# Reading the interface of a minibinder and an MPN domain

The target is an MPN domain-containing protein from Alphaproteobacteria, possibly one domain of a longer chain. Its site comprises a helix and neighbouring loop and strand residues.

Target sequence: MSLVISTALLESIRTHARTAGSEECCGLLLGARESGHVAAVLPAANVAAEPRHFFEIDPAVLLRAHREARTGGPAILGHYHSHPEGNPTPSPVDAAMAQGDGEIWLLVGSNGAAQAWRAVPSGRLHGRFEPIALVEADAPPAAG

Starting binder, 64 residues: MSKRELSTLAKKAISMDNPELISDFADAFERINGGGNPETGPMSNDEVKELFQEVLDIFDKYEQ

Computed backbone of the complex, before any changes:
């Protein structure tokens, strides 16, 4: 399985991470569950008590996304968050939070590098995560 | 009362899979903290307290 995201949406996530500075940023990935195509990004405030080291998605964003998914809106594929001083690799803390339910975890590291993961019951990383391909769809060049 | 307790209650509401409950929670969060828009900044302690009480009242409405 792959996660497919436009360059514009991925850059919006990178911008959110840069704006958050030394704090972790987070938000939701919305789209088509069957194809792994991200149709929209829903940025959220990080409401963790220690946002330099942890993330917690603002429950208002969660509630809105879940209300919309139940009323004909896009599915929730998973979430993104940043590691401001680290690699785009899930930590043991991330693994403890994950439910092993197939949710997509999109991580952005300190230099804007992005990697996608799926939380599964028996993943290779921390017993929880499997890497999945991150496919960036580009806009055609202007010469076309 | 903490922001983490609010998140726990919101996740509980989602897990109950009751569309009216989820909508009432979403409406309360939108009214009090601006719908979680990152541009509004962090929720104040007074907003946390007000929202916590409101979501508890909503749960009471649905617990019968």
């Amino acid at each position: 399985m792959s996660l497919v995201i436009s360059t514009a949406l991925l850059e919006s996530i990178r911008t959110h991470a840069r704006t958050a500075g030394s704090e972790e940023c987070c938000g939701l990935l919305l789209g088509a569950r069957e194809s792994g195509h991200v149709a929209a990004v829903l940025p959220a405030a990080n409401v963790a008590a220690e946002p330099r080291h942890f993330f917690e998605i603002d429950p208002a964003v969660l509630l809105r996304a879940h209300r919309e998914a139940r009323t004909g809106g896009p599915a929730i594929l998973g979430h993104y968050h940043s590691h401001p001083e680290g690699n785009p690799t899930p930590s043991p803390v991330d693994a403890a939070m994950a439910q092993g339910d197939g949710e997509i975890w999109l991580l952005v590291g300190s230099n804007g590098a992005a990697q996608a993961w799926r939380a599964v019951p028996s993943g290779r990383l921390h017993g929880r995560f499997e890497p999945i391909a991150l496919v960036e769809a580009d806009a055609p060049p202007a010469a076309g | 009362m903490s922001k983490r307790e609010l998140s726990t209650l919101a996740k509980k509401a989602i897990s109950m899979d009751n569309p009216e409950l989820i909508s009432d929670f979403a409406d309360a969060f939108e009214r009090i903290n601006g719908g979680g828009n990152p541009e509004t900044g962090p929720m104040s302690n007074d907003e946390v307290k007000e929202l916590f009480q409101e979501v508890l009242d909503i749960f009471d409405k649905y617990e019968q």

Every structure and binding outcome here is a computational prediction, not a measurement.

The target's helix offers nonpolar Pro59, Ala60, Leu62 and Leu63, followed by positively charged Arg64, Arg67 and Arg70. Acidic Glu56 lies just before it. Two binder helices cover this surface, while a binder loop reaches the target's Pro43 and Ala44. Each design makes one substitution in the reference, the best binder so far, and is compared with it.

## P38L

Pro38, in the binder's loop, rests against the target's Pro43 and Ala44. With leucine here, predicted binding is reduced, and the model cannot place the binder reliably. Proline's ring restricts the backbone, so leucine may leave the loop less well shaped.

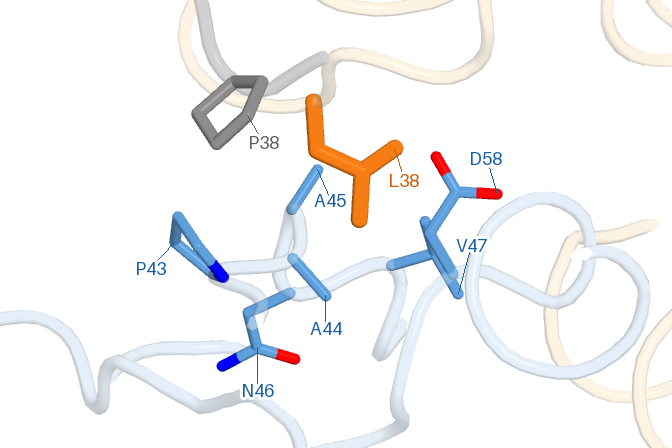
P38L laid onto the earlier pose near target Pro43, Ala44 and Ala45, with the old side chain gray, the new one orange and target residues blue. In every panel, a dashed line is a polar contact in that particular model; a bond that most other predictions lack is treated as absent in the text.

## I14L

Ile14, on the binder's first helix, contacts the target's Leu62, Leu63 and His66. The leucine design underperforms badly in silico, and no trustworthy pose emerges. These side chains are isomers that branch at different carbons, suggesting that shape matters to this fit.

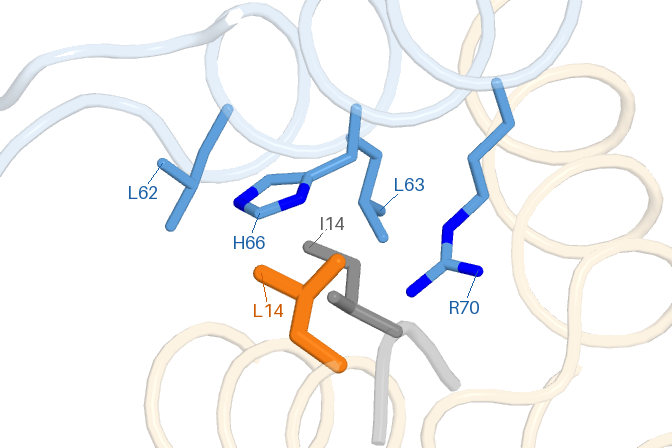
I14L beside target Leu62, Leu63, His66 and Arg70.

## I14F

Phenylalanine now replaces Ile14 against the same nonpolar patch. This design comes out behind in the prediction, again with an uncertain pose. The ring may fit poorly where isoleucine sits, although size alone cannot explain why leucine fares worse.

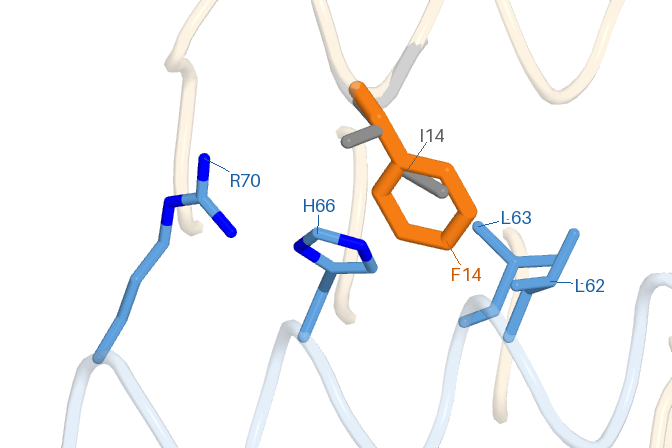
I14F laid onto the earlier pose near target Leu62, Leu63, His66 and Arg70.

## D27E

Asp27, on the binder's second helix, forms a salt bridge with the target's Arg67. Lengthening it to glutamate leaves predicted binding essentially unchanged. Glu27 only grazes Arg67, and binder Ser7 loses its packing against target Glu56. This particular bridge appears dispensable; the reference keeps aspartate.

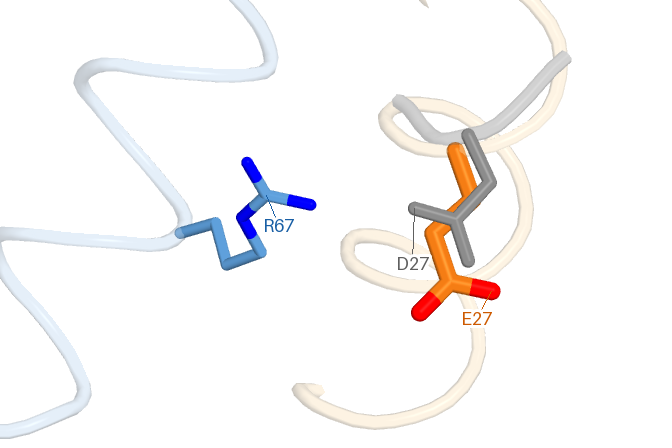
D27E beside target Arg67.

## S23Y

Ser23, also on the second helix, just brushes the target's Arg67. Tyrosine is predicted to diminish binding sharply, and the binder's placement becomes unreliable. There may be too little room for an aromatic ring beside the arginine.

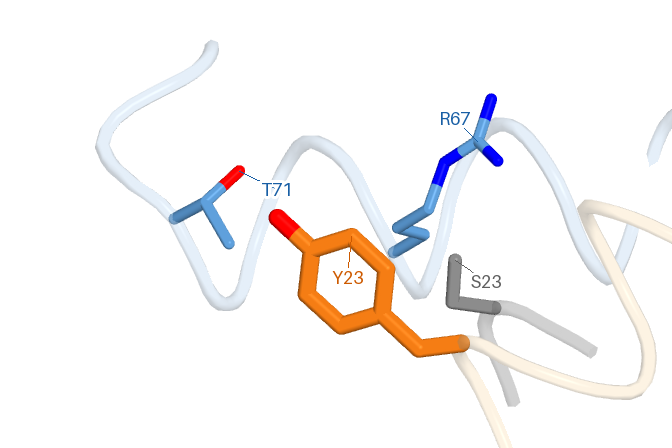
S23Y beside target Arg67 and Thr71.

## I14Q

Polar glutamine takes over from binder Ile14 and its contacts with target Leu62, Leu63 and His66. The design performs about equally in silico. However, the binder adopts another pose, in which Gln14 has no lasting target contact. The tie therefore does not show that glutamine suits the original patch, and isoleucine stays.

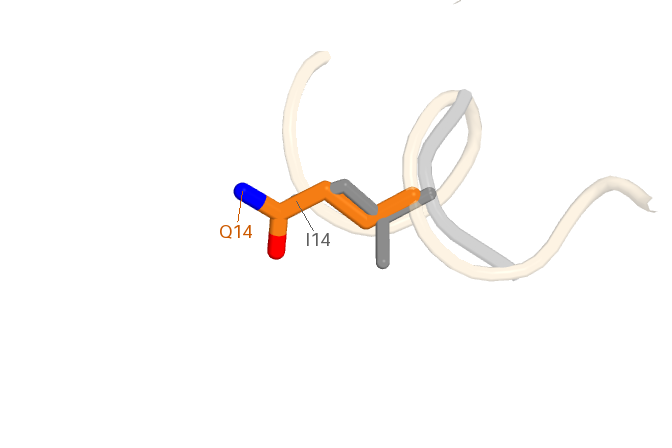
I14Q with the old binder laid onto the new pose, where no target residue is close enough to be drawn.

## S7D

Ser7, on the binder's first helix, hydrogen-bonds to the target's Glu56 and lies against it and Pro59. With aspartate, the design is less likely to bind, by the model, and its pose is in doubt. A plausible cause is replacing a hydrogen-bond donor with a negative charge beside another acid.

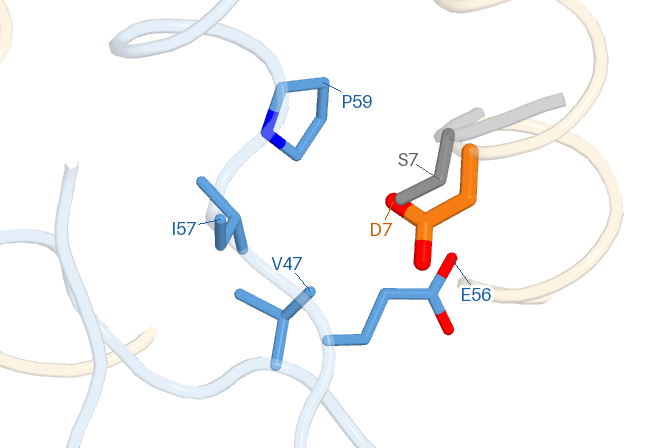
S7D laid onto the earlier pose near target Val47, Glu56, Ile57 and Pro59.

## L6V

The binder's neighbouring Leu6 makes no consistent target contact. Changing it to valine reduces predicted binding. Val6 lightly touches the target's Pro59, which does not explain the loss; valine's weaker preference for helices may contribute.

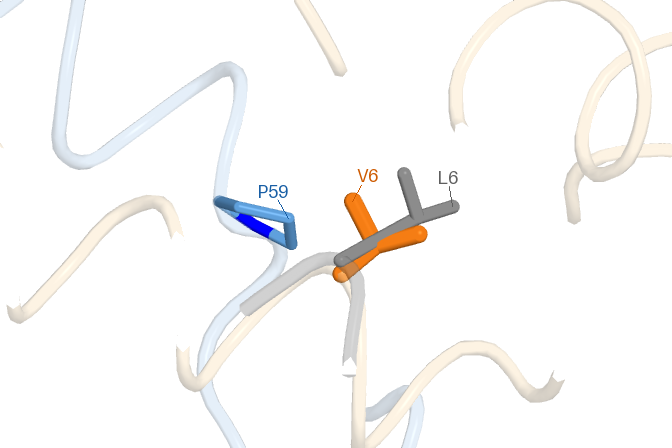
L6V beside target Pro59.

## S7K

Lysine replaces binder Ser7, next to the target's Glu56 and Pro59. The design falls far behind in the prediction and has no dependable pose. Since both charges fare poorly, the position probably needs a small neutral side chain more than a charge complementary to Glu56.

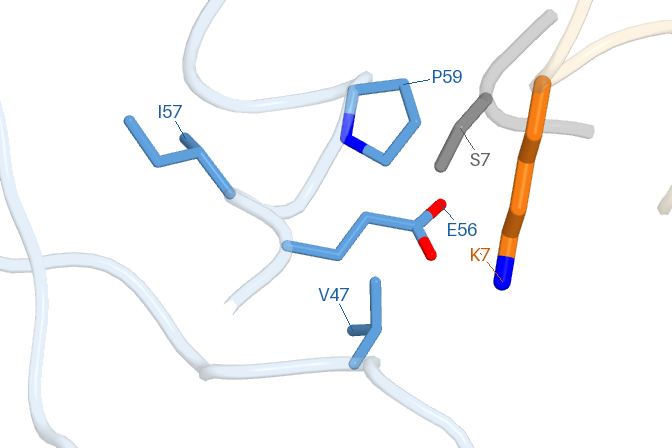
S7K beside target Val47, Glu56, Ile57 and Pro59.

## K11F

Lys11, on the binder's first helix, forms a salt bridge with the target's Glu56 and leans on Leu62. Phenylalanine greatly reduces predicted binding, leaving the pose unresolved. Lysine offers both a nonpolar stem and a charged tip, and a rigid, uncharged ring probably cannot fill that double role.

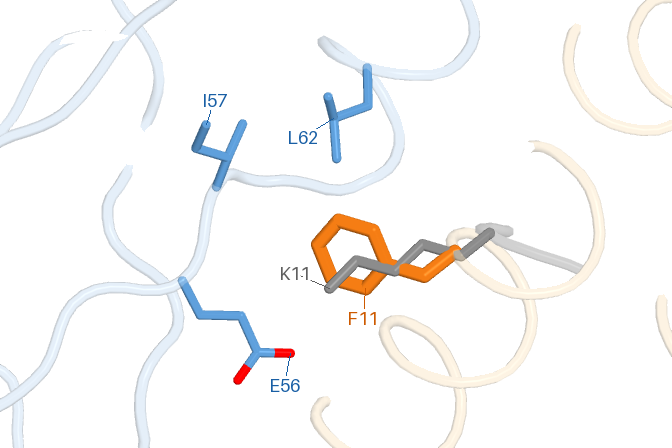
K11F beside target Glu56, Ile57 and Leu62.

## N37T

Asn37, in the binder's loop, has no persistent contact with the target. The threonine design outperforms the reference by a wide margin in silico and takes its place.

Thr37 itself only skims the target's Pro43, Ala44 and Ala45, but its neighbours engage. Binder Asn33 gains a hydrogen bond to target Asp58, binder Gly36 a backbone-to-backbone hydrogen bond with target Ala45, and binder Pro38 a contact with target His16. Binder Ser7 loses its packing against Glu56. Threonine probably acts by settling the loop into a better-fitting shape.

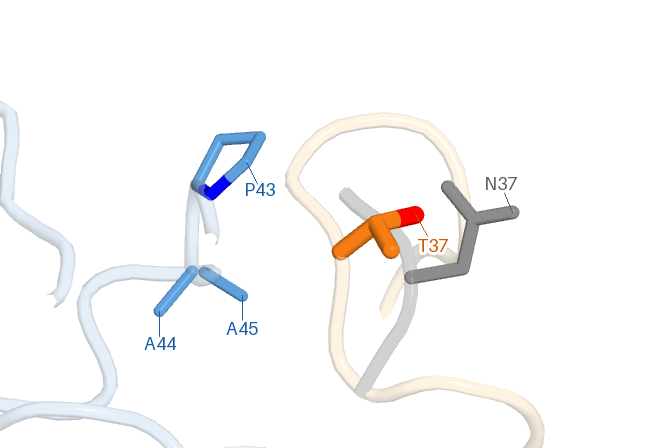
N37T beside target Pro43, Ala44 and Ala45.

## P38G

Binder Pro38 now touches the target's His16 as well as Pro43 and Ala44. With glycine, the design is much less likely to bind, by the model. Gly38 holds no stable target contact. Together with the leucine result, this suggests that proline supplies both a compact packing surface and backbone stiffness.

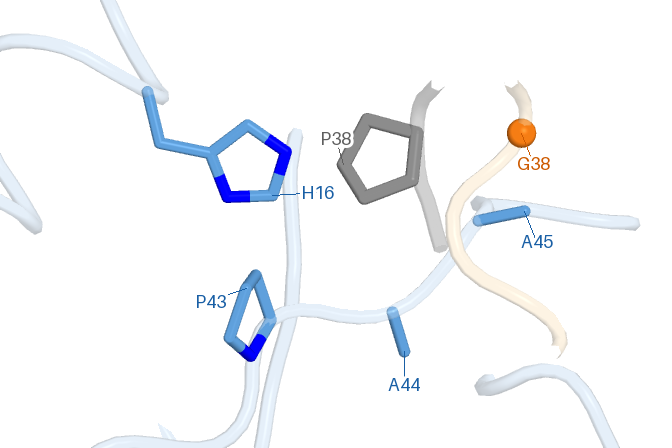
P38G beside target His16, Pro43, Ala44 and Ala45.

## K3M

Lys3, near the start of the binder's first helix, makes no regular target contact. Methionine is predicted to boost binding, and K3M joins N37T in the reference.

Met3 nestles against the target's Val47 and Pro59, likely extending the nonpolar interface with a flexible, uncharged side chain. Binder Ser7 regains its packing against Glu56 but loses its hydrogen bond to that residue and its contact with Pro59.

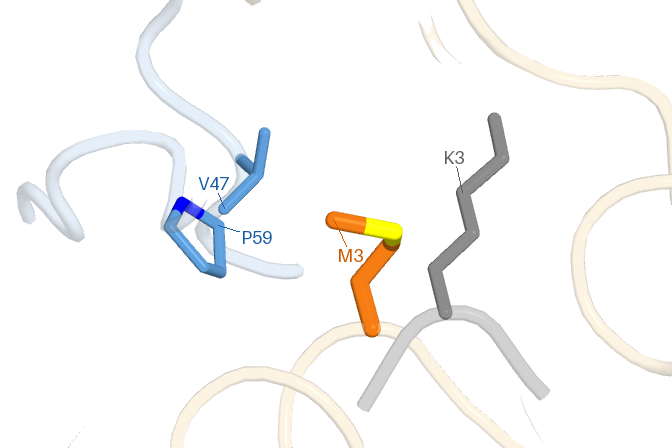
K3M beside target Val47 and Pro59.

## F25Y

Phe25, on the binder's second helix, lies against the target's Leu63. Adding a hydroxyl to make tyrosine gives a design that underperforms in silico.

Tyr25 still contacts Leu63, and binder Ser7 and Glu30 gain polar links to target Glu56 and Arg67, respectively. However, binder Ile14 loses Leu63, and the hydrogen bonds to target Asp58 and Ala45 disappear. The hydroxyl may disturb the packing enough to shift the binder's loop.

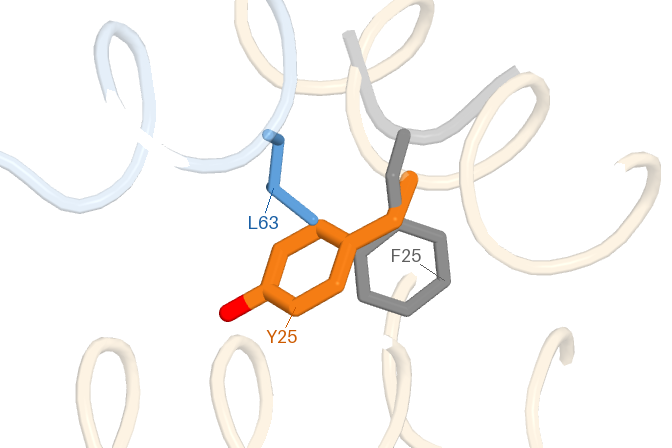
F25Y beside target Leu63.

## G35P

Gly35, in the binder's loop, hydrogen-bonds through its backbone to the target's Arg64. With proline, predicted binding is improved, so the reference takes on G35P as well.

Pro35 keeps that backbone bond, and binder Ser7 recovers its hydrogen bond to target Glu56. Proline still has a carbonyl to accept a hydrogen bond, and its ring probably holds the loop closer to its bound shape.

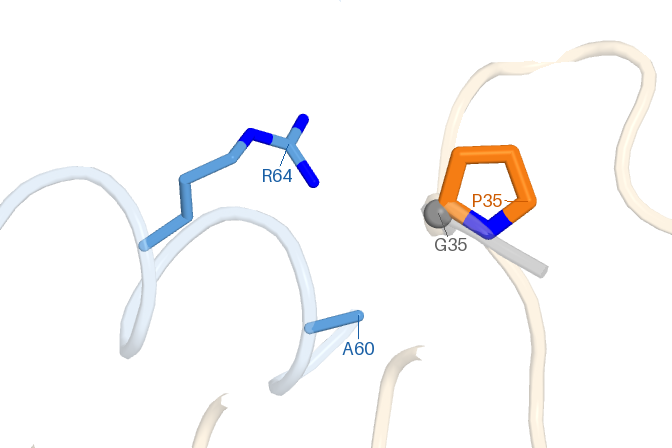
G35P beside target Ala60 and Arg64.

## T37I

Binder Thr37 makes glancing contacts with the target's Pro43, Ala44, Ala45 and Val61. The isoleucine design comes out far behind in the prediction, and Ile37 keeps no sustained target contact. Both residues branch at the beta carbon, so branching alone is insufficient. With asparagine also inferior, threonine's small size or hydroxyl probably matters.

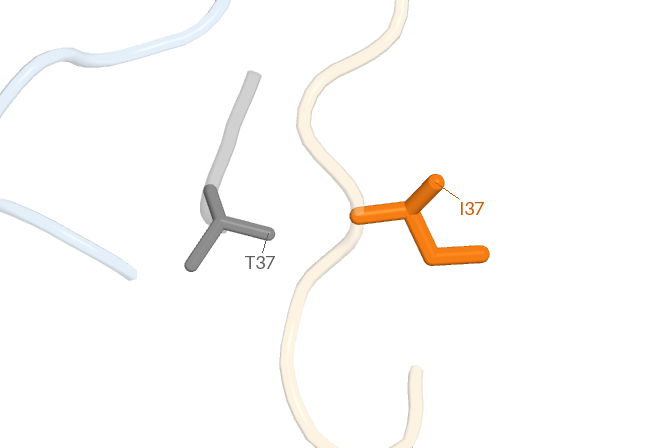
T37I with the old binder laid onto the new pose, leaving no target residue near enough to be drawn.

## S23A

In the current reference, binder Ser23 sits against the target's Arg67. Alanine leaves predicted binding about level, and serine is retained. Ala23 preserves the contact. Given the tyrosine result, small size appears more important here than the hydroxyl.

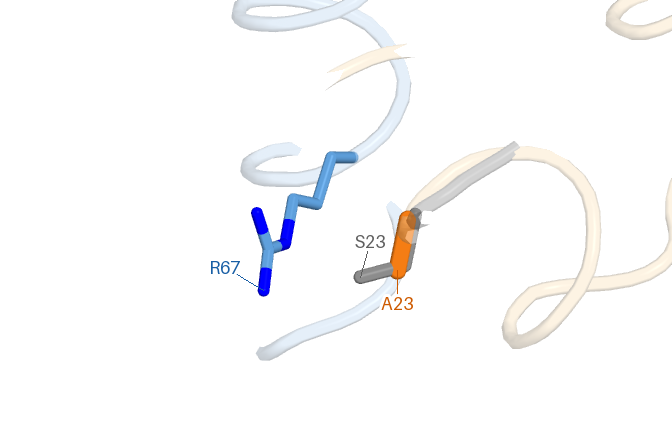
S23A beside target Arg67.

## The K3M/G35P/N37T design

The best design overall carries K3M/G35P/N37T. It far outperforms the starting binder in silico, and its interface is predicted with confidence.

Final sequence: MSMRELSTLAKKAISMDNPELISDFADAFERINGPGTPETGPMSNDEVKELFQEVLDIFDKYEQ

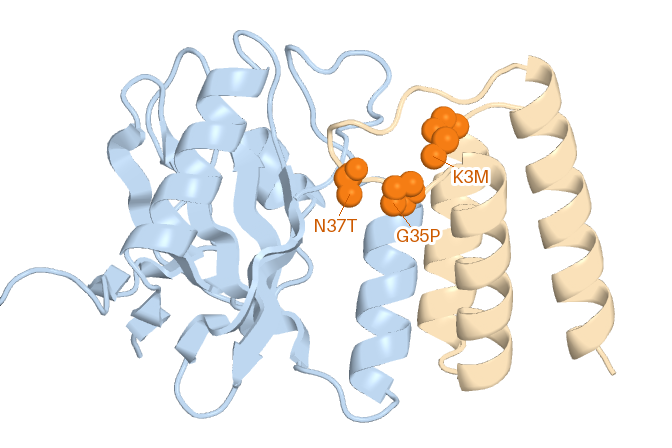
The whole final complex, with the target pale blue, the binder pale orange and side chains that differ from the start as orange spheres.

## What the predictions favor against this target

The predictions favor nonpolar cover for the target's Pro59, Leu62 and Leu63, supplied by binder Ala10, Ile14, Phe25, Ala26 and Phe29 and extended to target Val47 by Met3. Isoleucine suits binder position 14 better than leucine or phenylalanine, while position 25 prefers phenylalanine to tyrosine and position 6 prefers leucine to valine.

Around this core, the target's Glu56 is best met by a small neutral residue at binder position 7 and lysine at 11. Binder Asp17, Asp27 and Glu30 pair with target Arg70, Arg67 and Arg64, respectively, although only Asp27 is varied and its bridge seems optional.

The binder's loop does best with Pro35, Thr37 and Pro38, an arrangement that accompanies hydrogen bonds to the target's Ala45, Asp58 and Arg64. The predictions argue against aspartate or lysine at binder position 7, aromatic rings at 11 and 23, isoleucine at 37, and leucine or glycine at 38.